Q: The target is a TNase-like domain-containing protein, with this sequence: MYQYKAKLIKIVDGDTVDALIDCGFSTFKKERIRLYGINTPECRTRDKEEKKRGLAAKARLKELIKEGKNEFVVETTIDKKGKYGRLLGQLFRTEDSLQSYNDILVNEGHAKEYYGGKK

The starting nanobody, numbered sequentially along its chain, is: QVQLVETGGGLVQAGGSLRLSCAASGRSIRFRAIAWFRQAPGTEREFVALIDPGGSTNYADSVKGRFVISRDNDKNMAYLQMNSLKSEDTAIYYCGAKEPFREDDYRNPDGYDYWGQGTQVTVSS

Predicted starting complex, target first:
């Protein structure tokens, strides 16, 4: 488990971002990061209420990252990818932050806890 | 970055019950496995129970059916309900927390990143 400085490339949805990760040793990786332990409503659905909630979660994540000037710390195992070839991680404003953005989204009602394969 | 404090220990007669609490501060336990271990004088720290972030549990054989581990992530708390206590359950009980993505054997105390100070449980006959 390591922490890395990262810059936002784009917000994919409320639980997924693309970021440029500073891996140290002048090594930088563009990665799609899945926010560990949470799930947000789908932004691309015909269910209008789910879509509204998904867009709200995406907008909140964007706001959180913008408050950090599109820079954040990702806590992950950089060499380990989840089910869809995405890194799993927790996003923090700084390395000293007590709450991850993952935590904030759950606490604010935008996301539910989710750990893959659990029904 | 996680501080843990155990409470709820004490003296209880065999067959009785106690409920231990593990209060966390600093970073949340929401995404971490939480476990209880115990240590009697002259022994090594012994696994008691685990609850993973998703709520799945594991128990040492010696406590199955008698102890129930639980968690409340919103309150940053974990609990150990101990029923049908026996004299051999006498020990200091510790709660421990494991960082996310740790792959160590959960029964091995070396796989835990944070520990509380412990709470004494004494079971008298």
């Amino acid at each position: 488990m390591y922490q890395y400085k990262a810059k936002l490339i784009k917000i994919v949805d409320g639980d997924t971002v693309d970021a440029l990760i500073d891996c140290g040793f002048s090594t930088f990786k563009k990665e799609r990061i899945r926010l560990y332990g949470i799930n947000t409503p789908e932004c691309r659905t015909r269910d209008k209420e789910e879509k509204k909630r998904g867009l709200a979660a995406k907008a909140r994540l964007k706001e959180l990252i913008k408050e950090g000037k599109n820079e954040f710390v990702v806590e992950t195992t950089i060499d380990k990818k989840g089910k869809y070839g995405r890194l799993l991680g927790q996003l923090f404003r700084t390395e000293d932050s007590l709450q991850s953005y993952n935590d904030i989204l759950v606490n604010e009602g935008h996301a539910k806890e989710y750990y893959g394969g659990k029904k | 970055q996680v501080q843990l404090v155990e409470t709820g220990g004490g003296l209880v007669q065999a067959g009785g019950s106690l409920r231990l609490s593990c209060a966390a501060s600093g970073r949340s336990i929401r995404f971490r496995a939480i476990a209880w271990f115990r240590q009697a004088p002259g022994t090594e720290r012994e696994f008691v129970a685990l609850i993973d972030p998703g709520g799945s549990t594991n128990y040492a054989d010696s406590v199955k059916g008698r102890f129930v581990i639980s968690r409340d992530n919103d309150k940053n708390m974990a609990y150990l309900q101990m029923n049908s206590l026996k004299s051999e359950d006498t020990a200091i009980y510790y709660c421990g927390a494991k960082e996310p993505f740790r792959e160590d054997d959960y029964r091995n105390p070396d796989g835990y990143d944070y520990w509380g100070q412990g709470t004494q449980v004494t079971v008298s006959s």

A: Every structure and every effect on binding here comes from a model, and none has been measured.

Q: What does R30S do, in the binder's CDR1?

A: It gives a large predicted loss. In the parent, R30 forms salt bridges with target D103 and E113, hydrogen-bonds to N107 and lies against V106, while its backbone bonds to Y115. With serine, the model cannot place the binder reliably. A short, neutral side chain probably cannot stand in for a long, positive one between these acidic residues.

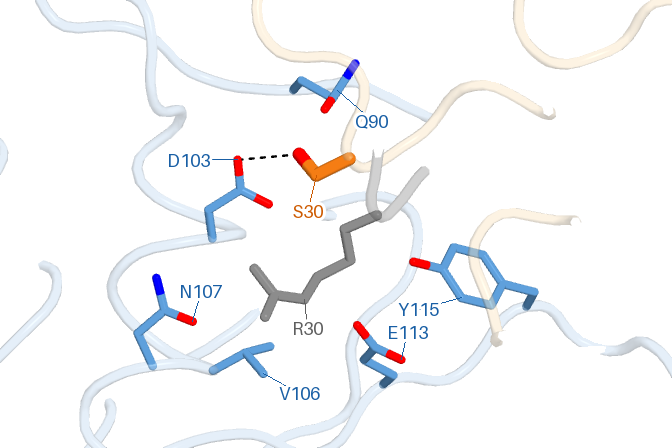
R30S near target D103, N107 and E113, with the old side chain gray, the new one orange and target residues blue. Here and below, any dashes link polar atoms that lie close in one sampled model; only those that persist from model to model count as bonds in the text.

Q: And a bulky residue there, R30W?

A: This variant scores far below the parent, and its binding mode is uncertain. Tryptophan could in principle cover target V106, but it has no charge to offer D103 or E113. Size alone does not appear to replace arginine.

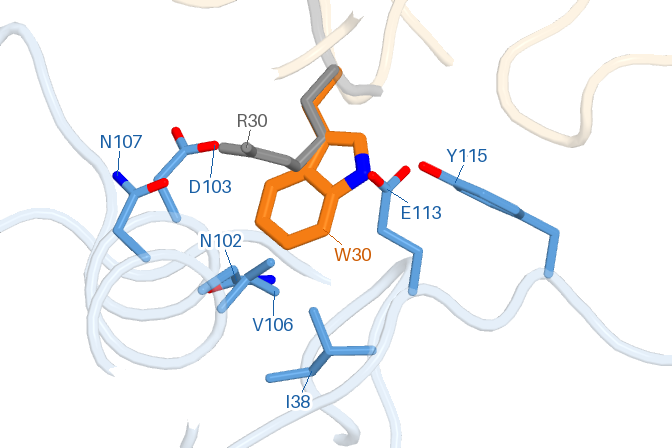
R30W laid onto the parent's pose, beside target D103, V106 and E113.

Q: What about the next binder residue, with F31Y?

A: Predicted binding is much weaker. F31 nestles among target Y36, G37, I38, Q90, N102, D103 and Y115, and the variant has no dependable pose. Tyrosine adds only a hydroxyl, so the pocket may lack either room or a hydrogen-bond partner at the ring's tip.

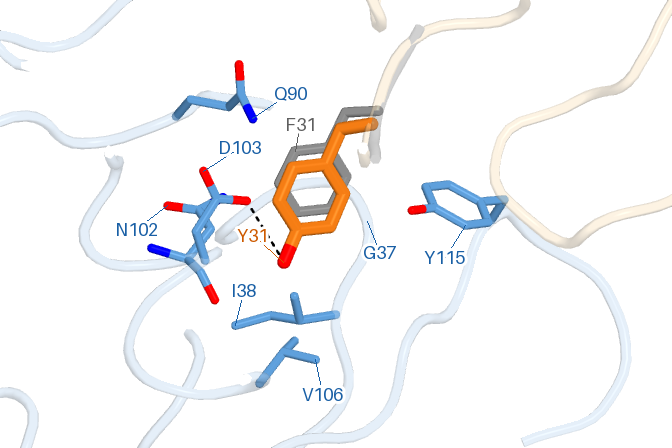
F31Y among target G37, I38, Q90, N102 and Y115.

Q: How do F101L and E103G fare together in CDR3?

A: The modelled interaction gets stronger, and this variant becomes the parent. Binder F101 touched target M1, Y36 and L88; leucine keeps the hydrophobic contact with Y36 and L88. Glycine gives up the salt bridge from binder E103 to target K80 and makes no lasting contact. These contacts do not explain the gain, and neither mutation can be credited separately.

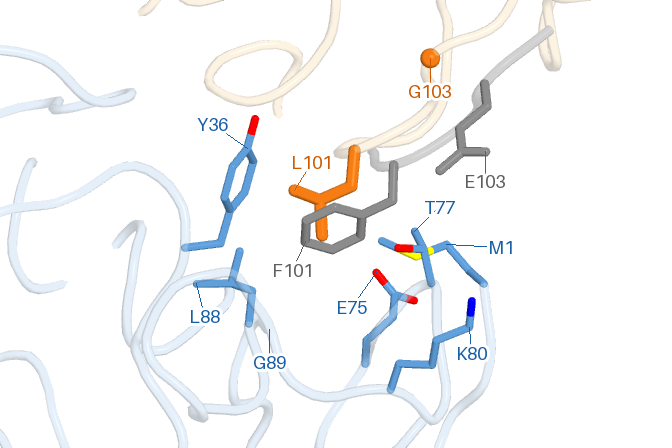
F101L and E103G, with target M1, Y36, K80 and L88.

Q: On that parent, what happens with R30Y?

A: The predicted loss is large, and the model finds no settled arrangement. Tyrosine can donate a hydrogen bond, but cannot reproduce arginine's salt bridges to target D103 and E113. Serine, tryptophan and tyrosine differ widely in shape and are all neutral, which points to the missing charge as a shared cause.

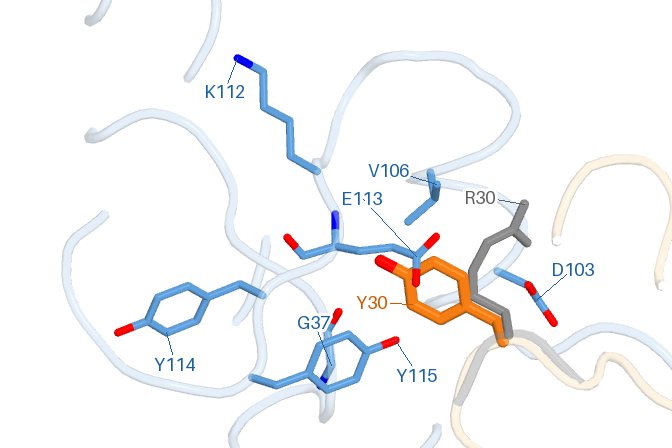
R30Y laid onto the parent's pose, near target D103, V106 and E113.

Q: What comes of pairing R32Y in CDR1 with L101F in CDR3?

A: The pair scores below the parent, so neither is kept. Binder R32 has no persistent target contact in this parent, while L101 rests against target Y36 and L88. The variant's placement is too uncertain to show new contacts, and the loss cannot be assigned to either mutation.

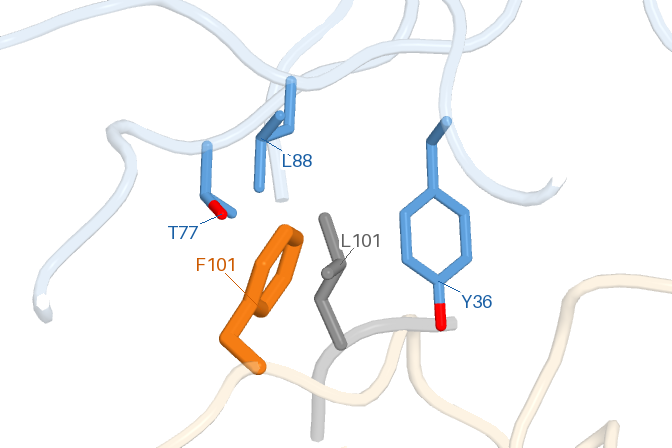
The L101F mutation of this pair, with target Y36, T77 and L88.

Q: How does R27Y, in CDR1, compare?

A: The modelled interaction gets much weaker. Binder R27 makes a salt bridge with target E75, lies along F92 and L98, and hydrogen-bonds to the backbone of E95 and S97 in a loop. No reliable pose emerges with tyrosine. Its ring might suit the hydrophobic neighbours, but probably cannot replace a charged tip that donates several hydrogen bonds.

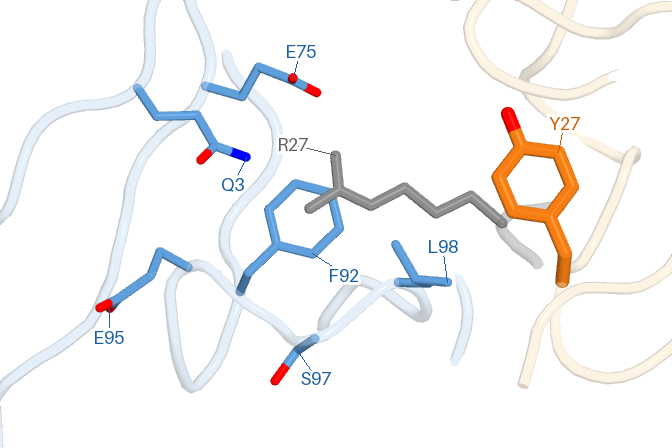
R27Y near target E75, F92, E95, S97 and L98.

Q: Back at binder position 31, what does F31L do?

A: Predicted binding falls far below the parent's, with no clear docking position. Leucine stays hydrophobic, but is smaller and branched. It likely cannot match the broad, flat surface that phenylalanine presents to target Y36, G37 and Y115.

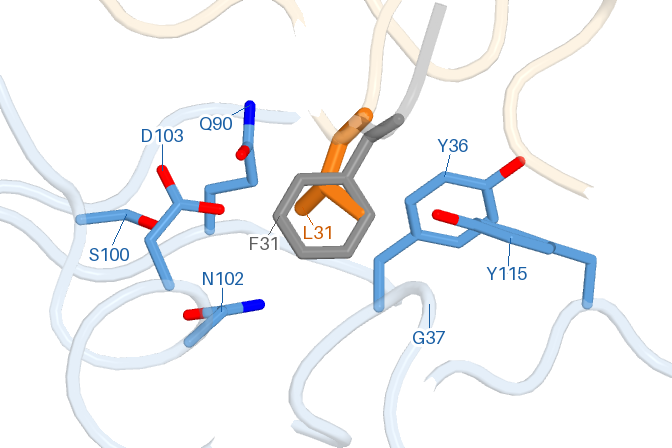
F31L with target Y36, G37, Q90, N102 and Y115.

Q: And a small polar residue, F31S?

A: That is another large predicted loss, and the pose is again in doubt. Serine removes the ring altogether, which would presumably leave the space between target Y36, I38 and Y115 mostly empty.

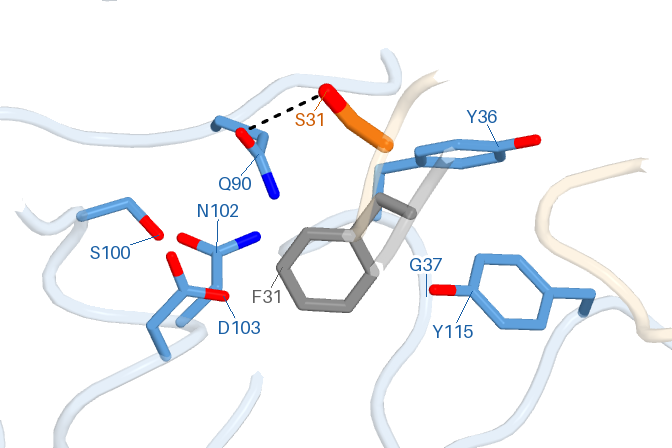
F31S beside target Y36, G37, Q90, N102 and Y115.

Q: What about a larger ring, F31W?

A: It scores far below the parent too, without a trustworthy pose. The double ring may be too wide for the pocket beside target G37, I38 and N102. With tyrosine, leucine and serine also losing heavily, the site seems to need phenylalanine's particular size and shape.

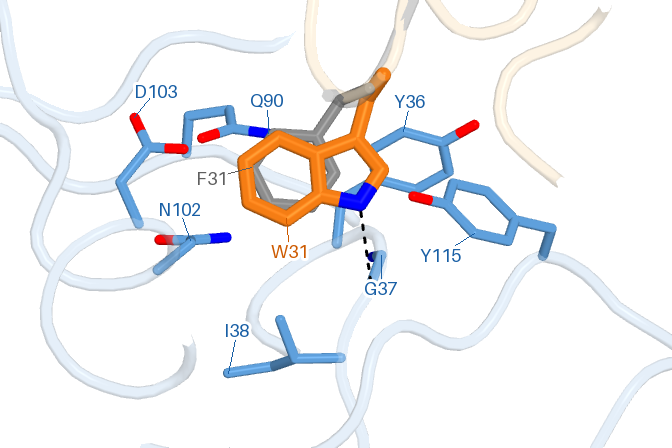
F31W among target Y36, G37, I38, N102 and Y115.

Q: What is the effect of S28D in CDR1?

A: Predicted binding is much weaker. Binder S28 only grazes target L98 and D103, yet with aspartate the model is unsure where the binder sits. A negative charge next to D103 could be repelled, or could disturb the loop carrying binder R27 and R30. Light contact does not mean a position is free to change.

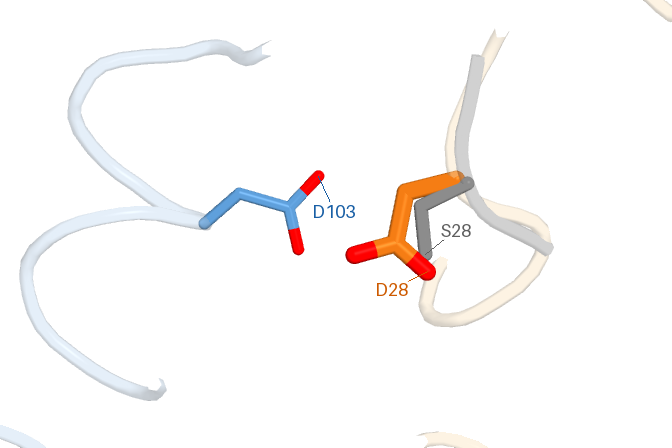
S28D laid onto the parent's pose, next to target D103.

Q: How does E99F fare in CDR3?

A: It brings a predicted gain and is carried forward. Binder E99 touched target M1 but sat close to E75, another negative charge. Phenylalanine keeps the M1 contact and adds Y36 and L88, so relief of repulsion and better hydrophobic packing may both help. Elsewhere, binder Q1 and R27 gain hydrogen bonds to target Q3. Binder R27 loses contact with target L98, binder P100 with target M1, and binder N73 no longer bonds to target E113.

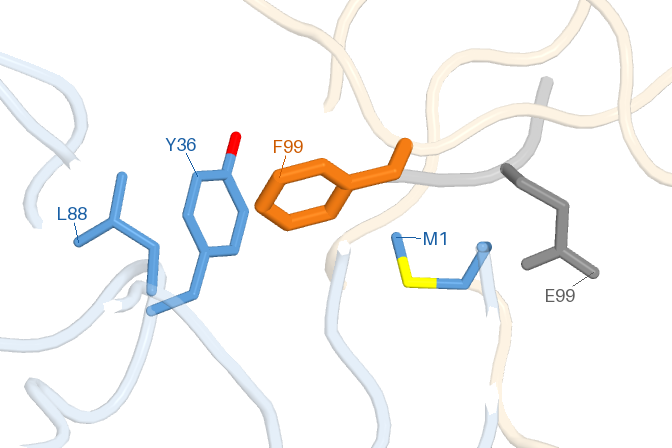
E99F with target M1, Y36 and L88.

Q: With F99 in place, what does R32Y do by itself?

A: It scores above the parent and takes its place. Binder R32 had come to form a salt bridge with target E75. Tyrosine instead lies against E75 and hydrogen-bonds to both E75 and Q90. Binder F99 also gains contact with target E75, G89 and Q90, suggesting that the two rings fit well together against these strands. Some contacts fade, including binder R27's bond to the target S97 backbone and binder L101's touch on target K80. The earlier loss with R32Y involved both L101F and a parent with E99, and either could account for the difference.

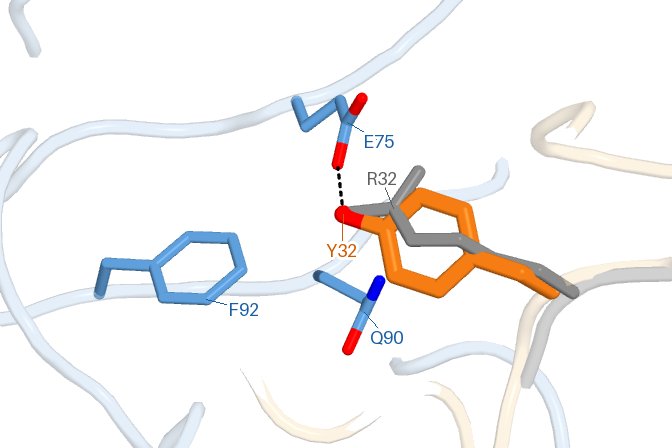
R32Y beside target E75, Q90 and F92.

Q: What does R27Y do in this new setting?

A: The modelled interaction again gets much weaker, and the binder's position is unresolved. Here R27 pairs with target E75, rests on F92, and hydrogen-bonds to Q3 and the E95 backbone. Binder Y32 also bonds to E75, but apparently cannot make up for the lost arginine.

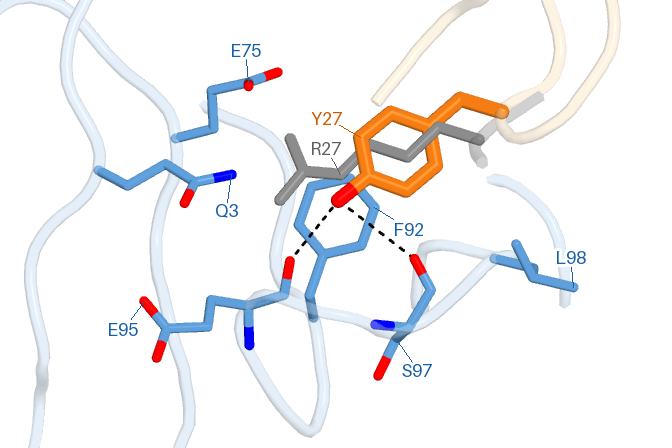
R27Y near target Q3, E75, F92 and E95.

Q: And A33S, in CDR1?

A: Predicted binding is essentially unchanged, so the parent stays. Neither alanine nor serine holds a contact with the target, which may be why the hydroxyl matters little. Nearby, binder F99 gains contact with target T76, while binder Y32 loses its hydrogen bond to target Q90.

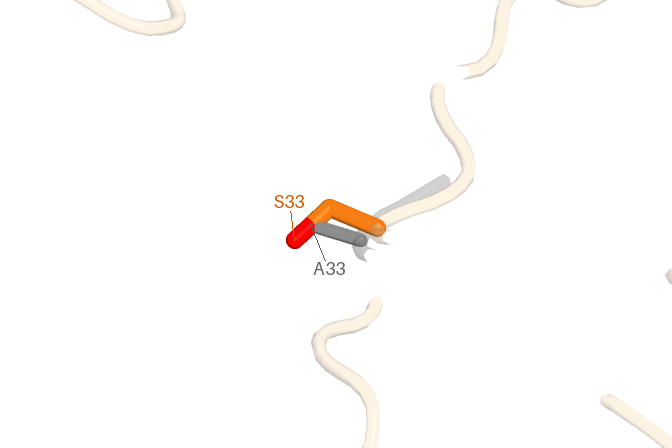
A33S, with no target residue close enough to be drawn.

Q: Which design comes out best overall?

A: The one carrying R32Y, E99F, F101L and E103G. It scores far above the starting nanobody, and its interface is modelled with confidence. Its sequence is: QVQLVETGGGLVQAGGSLRLSCAASGRSIRFYAIAWFRQAPGTEREFVALIDPGGSTNYADSVKGRFVISRDNDKNMAYLQMNSLKSEDTAIYYCGAKFPLRGDDYRNPDGYDYWGQGTQVTVSS

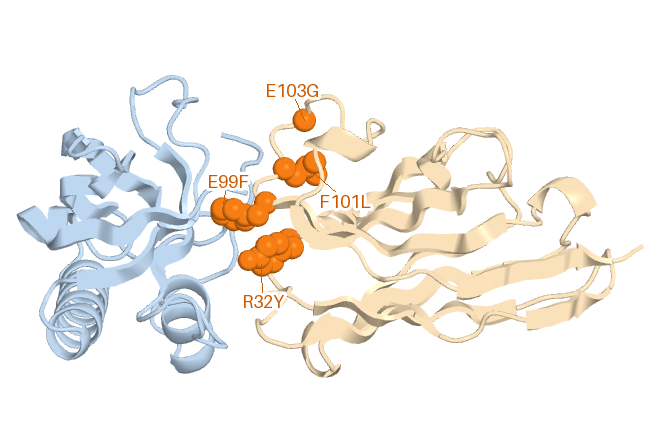
The final complex, with the target pale blue, the binder pale orange and side chains that differ from the start as orange spheres.

Q: What does this target want from a binder?

A: The predictions favor keeping the CDR1 anchors: arginine at 27 for target E75 and the E95 backbone, arginine at 30 for target D103, N107 and E113, and phenylalanine at 31 for the pocket lined by target Y36, G37, I38 and Y115. They also favor retaining binder S28, which in the final model hydrogen-bonds to target D103 and the L98 backbone.

The predicted gains come from around those anchors. Phenylalanine at binder 99 covers target Y36, E75, G89 and Q90, and with it in place, tyrosine at 32 supplies hydrogen bonds to target E75 and Q90. Binder L101 and G103 are supported only as a pair.

The predictions argue against the neutral replacements tried for either anchoring arginine, against a larger, smaller or more polar residue at 31, and against acidic side chains at binder 28 and 99, where they face the target's own negative charges.